Engineer: The target is a bacterial DJ-1/PfpI family protein: LGGFDAVFVPGGMATRRLKDDAGFISWLATARDAKYKFSVCTGSLLLGAAGFLRGKRATTHPFCYDLLAPYCADVVHERLARESLPAGGEIITAGGVSSSIELGLCVIEKFAGVQAREAAAAAMDYPYYGLRSKFVR

The starting nanobody, numbered sequentially, is: QVQLQESGGGLVQPGGSLRLSCAASGSIIRIDDMGWYRQAPGKQRELVAAIFSDGETLYADSVKGRFTISRDNAKNTVYLQMNSLKPEDTAVYYCTAWNERPYRLYWGQGTQVTVSS

The two are predicted to dock like this:
């Protein structure tokens, strides 16, 4: 994973087992130098197990807040949690399944600007960006 | 608001079975995800089982193969079938419901399950 600028970790029923799989976690940790790291739902448990959330605020699906707590400094009850990474990078954890919409719009804004994000939200008929959650940092 | 009412708890012998039910009511017609937590005396609350809106389920390792979560969306009701009960399953069981709109986790009052000979 060292050749990628970004890594995205989806959620799923296997994440609880995979977070304790040393081989899988060692493989995921090879993304350490990726400038951007994103997760949705329970995918943040895998970022946490790989050591990427140490000292940071993070979020996950609400049924997993207690499971995430050992891996980060603070579990926030928001749709997105954003933390800086070196060289202008960023790590963003998203919560419940619908927070993937907000993560996607957040990424569009980051790489293509506010006008692009507004256009995408309008095309999706999604007027709720920023109204349904507060970004951390 | 969503209110959650659990039922089905009680005293049962080891090896026995119980079925917990939890009905959601209030102004919200749809519940996205539902689940069960438990808390034994002196222990941290733990997720027992969850059922997501797409039908996927999640179980704590300690209950896999013995407990089954299911839901009836028409009734906004979640069930937990608990088989082969052990004394370590003794706890207060809480129904939970997750909504994406509003972005909120709701809790029931809890029902006591005691497994004792």
């Amino acid at each position: 994973l060292g050749g990628f600028d970004a890594v995205f970790v989806p959620g799923g029923m296997a994440t609880r087992r995979l977070k304790d799989d040393a081989g899988f976690i060692s493989w995921l940790a090879t993304a350490r130098d990726a400038k951007y790291k994103f997760s949705v739902c329970t995918g943040s448990l895998l970022l946490g197990a790989a050591g990427f959330l140490r000292g940071k605020r993070a979020t996950t699906h609400p049924f997993c807040y207690d499971l995430l707590a050992p891996y980060c400094a603070d579990v926030v009850h928001e749709r997105l949690a954003r933390e800086s990474l070196p060289a202008g990078g960023e790590i963003i954890t998203a919560g419940g399944v619908s927070s993937s919409i907000e993560l996607g719009l957040c990424v569009i804004e980051k790489f293509a600007g506010v006008q692009a994000r507004e256009a995408a939200a309008a095309a999706m008929d999604y007027p709720y960006y920023g109204l349904r959650s507060k970004f951390v940092r | 608001q969503v209110q959650l009412q659990e039922s089905g708890g009680g005293l049962v012998q080891p090896g026995g079975s119980l079925r917990l039910s939890c009905a959601a009511s209030g102004s919200i017609i749809r519940i996205d995800d539902m689940g069960w937590y438990r808390q034994a005396p002196g222990k941290q609350r733990e997720l027992v089982a969850a059922i997501f809106s797409d039908g996927e389920t999640l179980y704590a390792d300690s209950v896999k193969g013995r407990f089954t979560i299911s839901r009836d969306n028409a009734k906004n009701t979640v069930y937990l079938q608990m088989n082969s009960l052990k004394p370590e399953d003794t706890a207060v069981y809480y129904c939970t419901a997750w909504n994406e709109r509003p972005y909120r986790l709701y809790w029931g009052q809890g029902t006591q399950v005691t497994v004792s000979s």

Analyst: All structures and binding effects discussed here are computed, not measured.

Engineer: The first candidate is Y103W/L105W, in the binder's CDR3. Tyr103 lies against the target's Glu78 and Arg79 and hydrogen-bonds to Ser99 and the Gly96 backbone, while Leu105 touches target Phe63. Would you expect this to destabilise the complex?

Analyst: Yes, it is likely destabilised by a wide margin, and no reliable binding geometry emerges. Tryptophan may be too bulky at either site, but the changes cannot be judged separately.

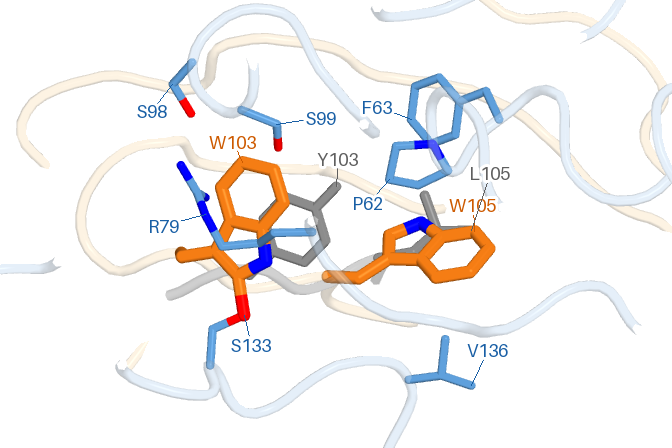
Y103W/L105W near target Phe63, Arg79 and Ser99, with old side chains gray, new ones orange and target residues blue. These views use one predicted model apiece and draw its polar contacts as dashes; some don't hold up in repeat predictions, and the text doesn't count them.

Engineer: Evaluate Y103G, which removes that same tyrosine side chain, against the incumbent, still the starting design.

Analyst: It probably underperforms, and its placement is uncertain. Glycine has neither a ring to rest on Arg79 nor a hydroxyl for hydrogen bonding, which may explain the loss.

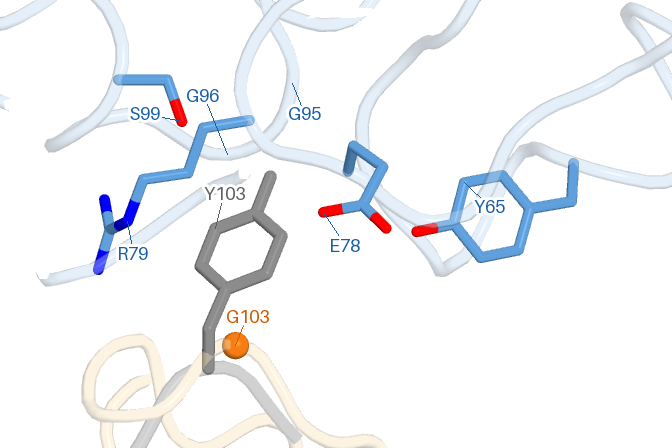
Y103G overlaid on the earlier pose, near target Glu78, Arg79, Gly96 and Ser99.

Engineer: Is the binder improved by D33V/W98F? Asp33 in CDR1 hydrogen-bonds to target His61 and touches Phe63. Trp98 in CDR3 covers His61, Pro62 and Phe63.

Analyst: It appears not; predicted binding worsens, with no dependable pose. Valine cannot keep the hydrogen bond and phenylalanine offers a smaller ring, so either could be responsible.

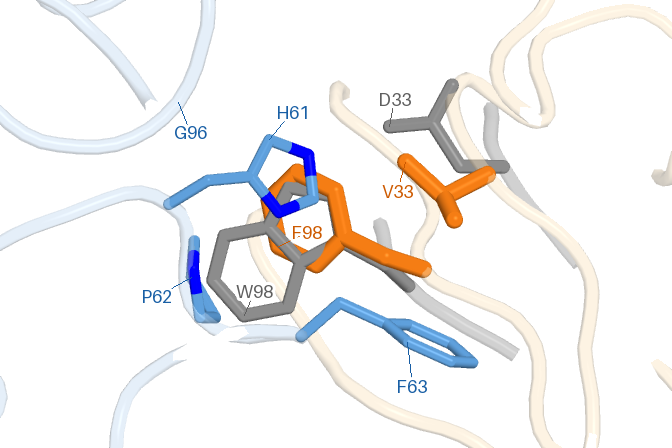
D33V/W98F beside target His61, Pro62 and Phe63.

Engineer: Will L105I, at the leucine touching target Phe63, let the binder engage more strongly?

Analyst: No, less strongly in the prediction, and the binder's position is unresolved. Isoleucine is just as hydrophobic but branches nearer the backbone, so shape may matter here.

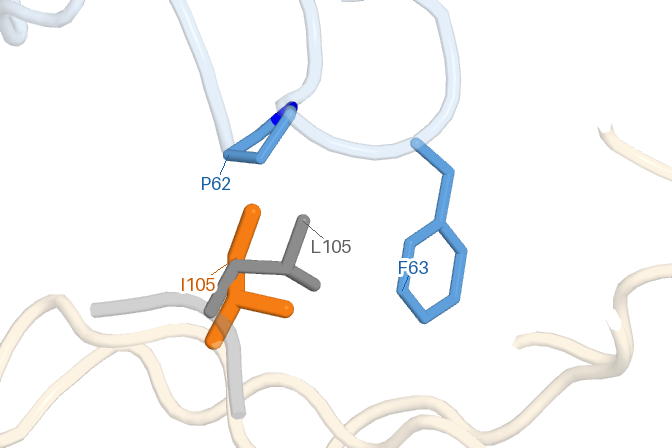
L105I beside target Pro62 and Phe63.

Engineer: Would you expect Y103T to destabilise the complex? It replaces the tyrosine spanning target Glu78, Arg79, Gly96 and Ser99.

Analyst: Yes, likely severely, leaving no credible docking. Threonine keeps a hydroxyl but is probably too short to put it where tyrosine does. Size alone cannot explain why it fares worse than glycine.

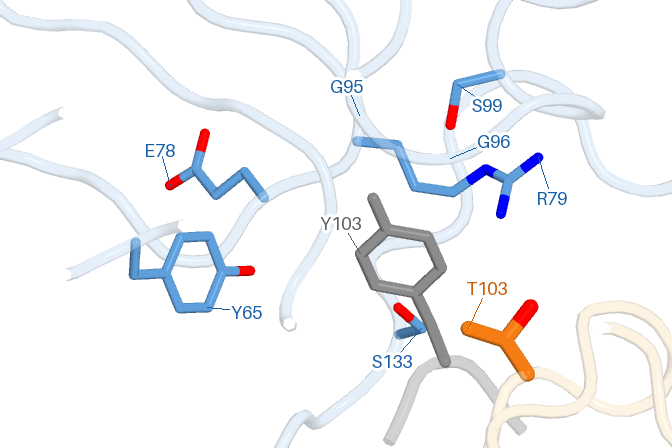
Y103T near target Glu78, Arg79, Gly96 and Ser99.

Engineer: Evaluate G35H against the incumbent. Gly35 in CDR1 only grazes target Phe63.

Analyst: It probably underperforms badly, and the pose is in doubt. With binder Asp33, Tyr37, Leu47, Ala50 and Trp98 also gathered around Phe63, glycine plausibly leaves room that a histidine would block.

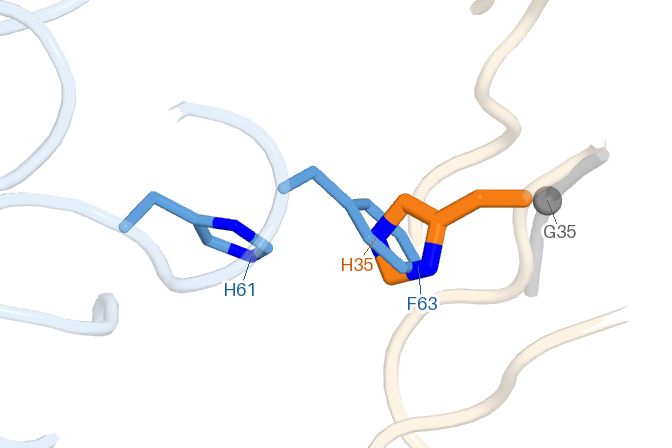
G35H overlaid on the earlier pose, near target His61 and Phe63.

Engineer: Is the binder improved by W98F alone, at the tryptophan covering target His61, Pro62 and Phe63?

Analyst: It appears so; predicted binding improves, and this becomes the incumbent. Phe98 keeps those contacts and adds Gly96. Binder Thr96 now meets Phe63 and Tyr103 meets Pro62, though Phe52 leaves Phe63 and Tyr103 loses its bond to Ser99. Binder Arg101 also comes close to the similarly charged Arg79. The smaller ring may let the surfaces settle together better. This also points to D33V as the liability in the earlier pair.

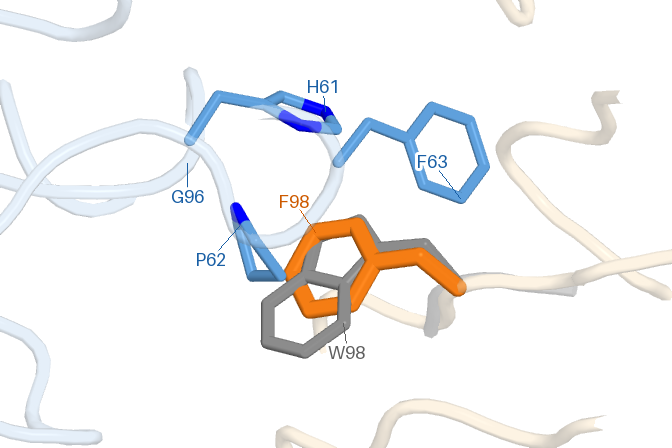
W98F against target His61, Pro62, Phe63 and Gly96.

Engineer: Leu58 in CDR2 rests on target Arg16. Will L58I let the binder engage more strongly?

Analyst: No, about as strongly in the prediction, so Leu58 stays. Isoleucine touches Met13 instead, apparently trading one modest contact for another.

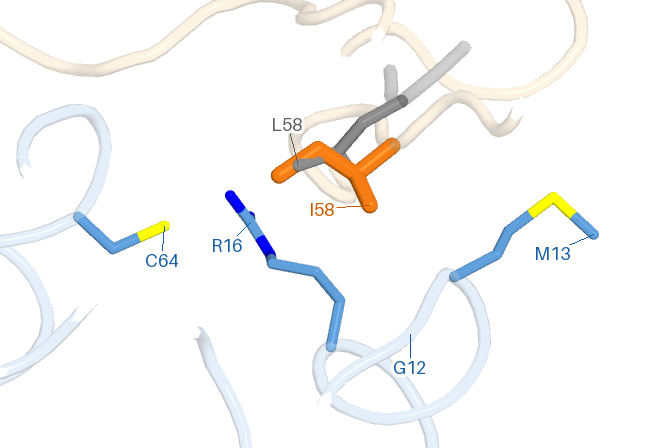
L58I near target Met13 and Arg16.

Engineer: Would you expect E100D to destabilise the complex? Glu100 in CDR3 lies against target Gly96 and Ser98. It hydrogen-bonds to Ser98 and the Val97 and Ser98 backbone, and its own backbone binds Arg79.

Analyst: No, stability likely stays the same, and the incumbent stands. Asp100 keeps the bonds to Ser98 and Arg79 and adds a salt bridge with Arg79, but loses the Val97 backbone bond. Binder Asp32 and Phe98 pick up contact with Val97. Either carboxylate seems to suit these helix residues, whose backbone can donate hydrogen bonds.

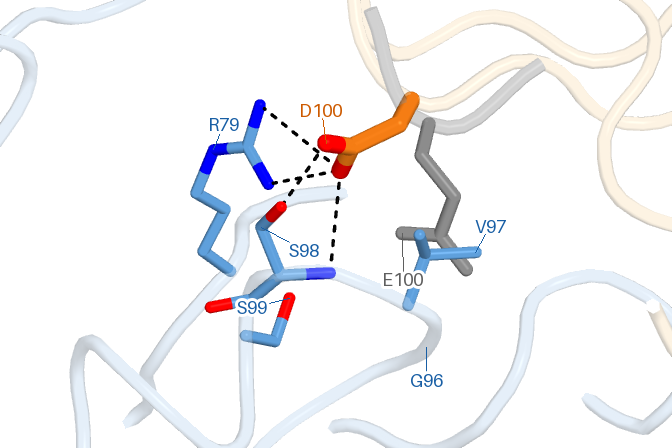
E100D near target Arg79, Val97 and Ser98.

Engineer: Evaluate D33F against the incumbent. Asp33 still bonds to target His61 and touches Phe63.

Analyst: It probably underperforms by a long way, with no trustworthy pose. Like valine, phenylalanine cannot supply the hydrogen bond, and its bulk may also crowd Phe63.

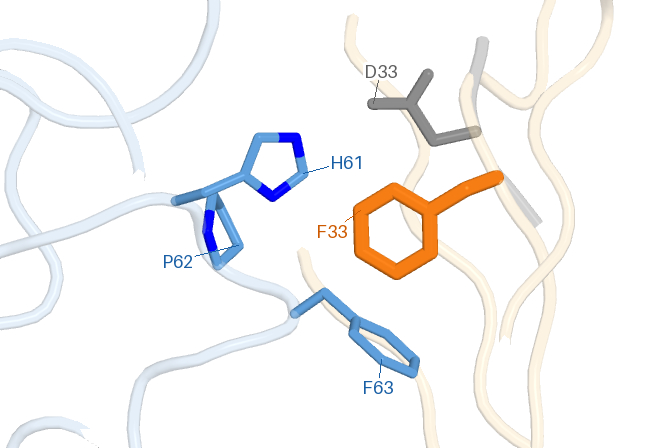
D33F beside target His61, Pro62 and Phe63.

Engineer: Is the binder improved by E100Y, replacing the glutamate bonded to target Val97 and Ser98?

Analyst: It appears not; predicted binding worsens sharply. Tyr100 keeps the backbone bond to Arg79 and touches Gly96 and Val97, but the hydrogen bonds to Val97 and Ser98 vanish, and binder Phe98 loses Gly96. Ring contact seems a poor substitute for the bonds that either acid makes.

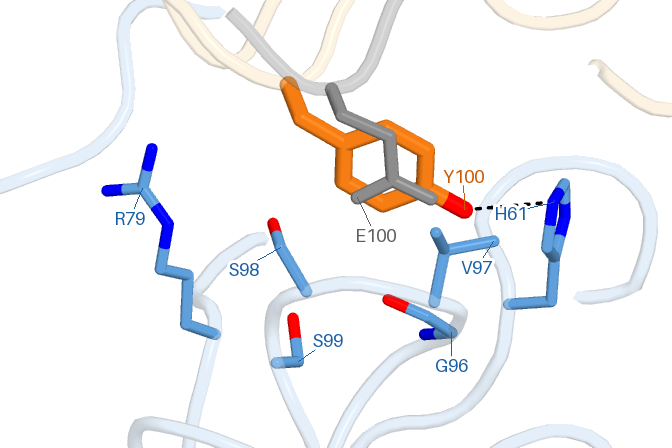
E100Y near target Arg79, Gly96, Val97 and Ser98.

Engineer: Will R101K/Y103S let the binder engage more strongly? Arg101 in CDR3 touches target Tyr128 and sits near Arg79. Tyr103 contacts Pro62, Glu78 and Arg79 and bonds to the Gly96 backbone.

Analyst: No, far less strongly in the prediction, and the binder shifts. Lys101 finds no lasting partner, while Ser103 hydrogen-bonds to Arg79 and Ser98. Binder Arg45 loses its salt bridge with target Asp66, and Glu100 its backbone bond to Arg79. The result fits the earlier losses on replacing Tyr103, though the lysine may contribute.

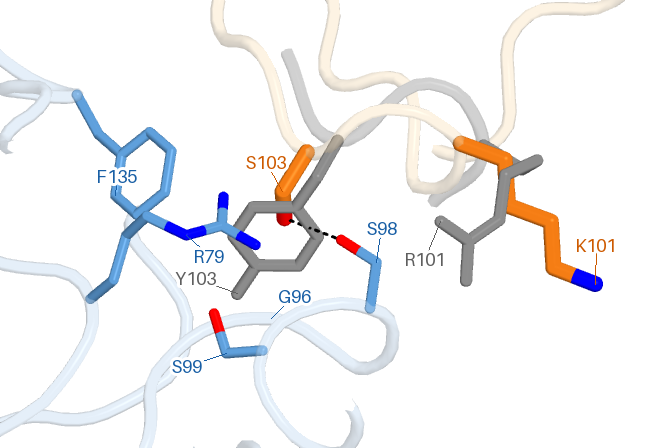
R101K/Y103S near target Arg79, Gly96 and Ser98, with the old binder overlaid on the new pose.

Engineer: Would you expect D33R/T57W to destabilise the complex? Asp33 is the partner of target His61, and Thr57 in CDR2 just brushes Met13.

Analyst: Yes, likely to a large degree, and no convincing arrangement emerges. A long, positive arginine is plausibly a poor stand-in for the short acid, but the tryptophan could also be at fault.

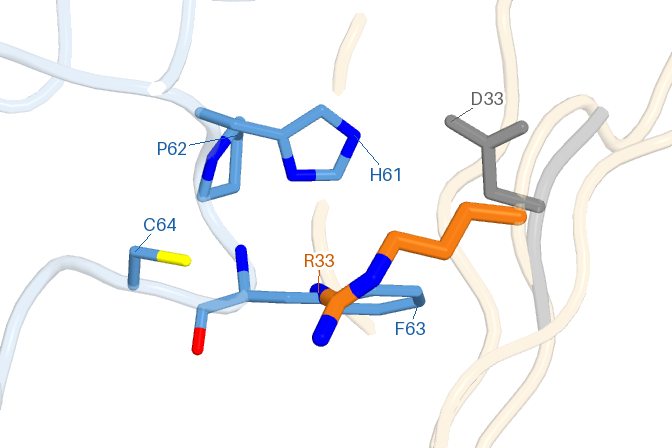
D33R overlaid on the earlier pose, near target His61 and Phe63.

Engineer: Evaluate A50V/R101E against the incumbent. Ala50 in CDR2 touches target Phe63, and Arg101 lies on Tyr128, near the positive Arg79.

Analyst: It probably outperforms the incumbent and takes its place. Val50 keeps the Phe63 contact, while Glu101 forms salt bridges with Arg79 and Arg132 and hydrogen-bonds to Ser133. Binder Glu56 gains a bond to the Met13 backbone and Tyr103 reaches Ser133 and Phe135, though Phe98 loses Gly96. Turning repulsion into attraction is a plausible reason, as is a snugger fit from valine, and neither is tested alone.

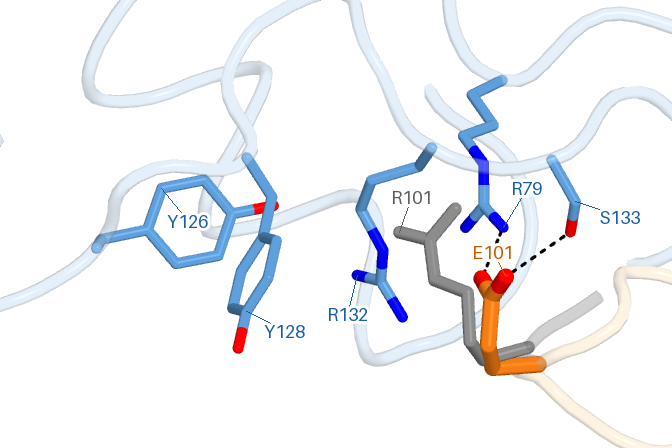
R101E near target Arg79, Tyr128, Arg132 and Ser133.

Engineer: Is the binder improved by V50W, at the valine now touching target Phe63?

Analyst: It appears not; predicted binding worsens greatly, and the pose becomes unreliable. Alanine and valine both fit here, so tryptophan probably takes up space that Phe63 needs.

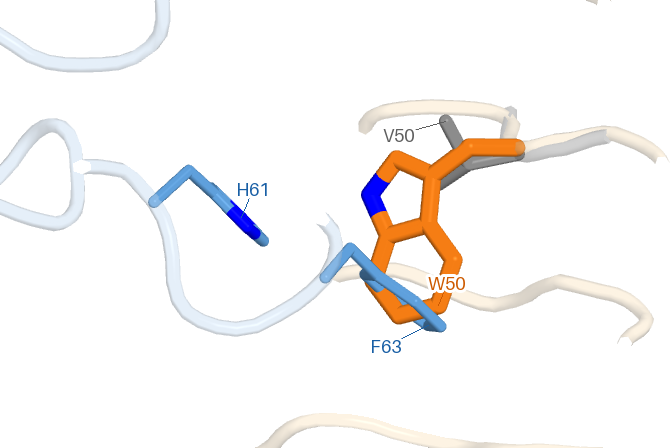
V50W overlaid on the earlier pose, near target His61 and Phe63.

Engineer: Pro102 in CDR3 makes only glancing contact with target Ser133. Will P102G let the binder engage more strongly?

Analyst: Yes, more strongly in the prediction, making it the incumbent. Gly102 has no persistent target contact. Glu101 exchanges its salt bridge with Arg79 for a bond from its own backbone, and Tyr103 loses its backbone bond to Ser133. These contacts do not clearly explain the gain; glycine may let the loop adopt a shape that proline forbids.

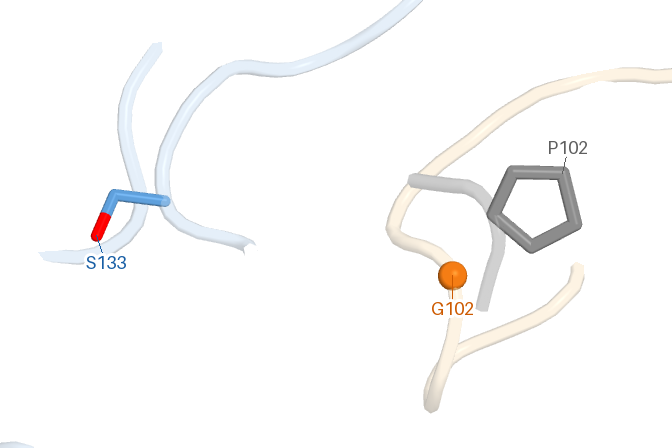
P102G beside target Ser133.

Engineer: Which design is best overall?

Analyst: The one carrying A50V/W98F/R101E/P102G, predicted to bind far better than the start, with moderate confidence in its interface: QVQLQESGGGLVQPGGSLRLSCAASGSIIRIDDMGWYRQAPGKQRELVAVIFSDGETLYADSVKGRFTISRDNAKNTVYLQMNSLKPEDTAVYYCTAFNEEGYRLYWGQGTQVTVSS

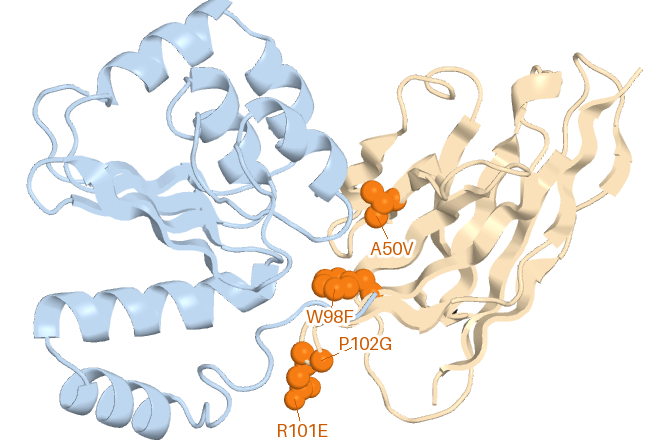
The whole final complex, with the target pale blue, the binder pale orange and the changed side chains as orange spheres.

Engineer: What does this target want from a binder?

Analyst: The predictions favor a close-fitting pocket for target Phe63, lined by binder Tyr37, Leu47, Val50, Phe98 and Leu105. They prefer phenylalanine to tryptophan at 98, leucine to isoleucine at 105, glycine at 35 and a small residue at 50. Beside that pocket, they favor keeping Asp33 to hydrogen-bond with target His61.

In CDR3, they favor an acid at 100 for target Ser98 and the nearby backbone, and tyrosine at 103 against Arg79 and Gly96. Glycine is preferred to proline at 102. Glutamate at 101 suits the target's Arg79 and Arg132, although its support comes from a paired change. In the final model, binder residues 103 to 107 also lie along target Phe135 to Arg137, with backbone bonds to Val136. Position 58 accepts leucine or isoleucine.

The predictions argue against adding bulk around Phe63, swapping the acids at 33 or 100 for aromatic rings, and shrinking Tyr103.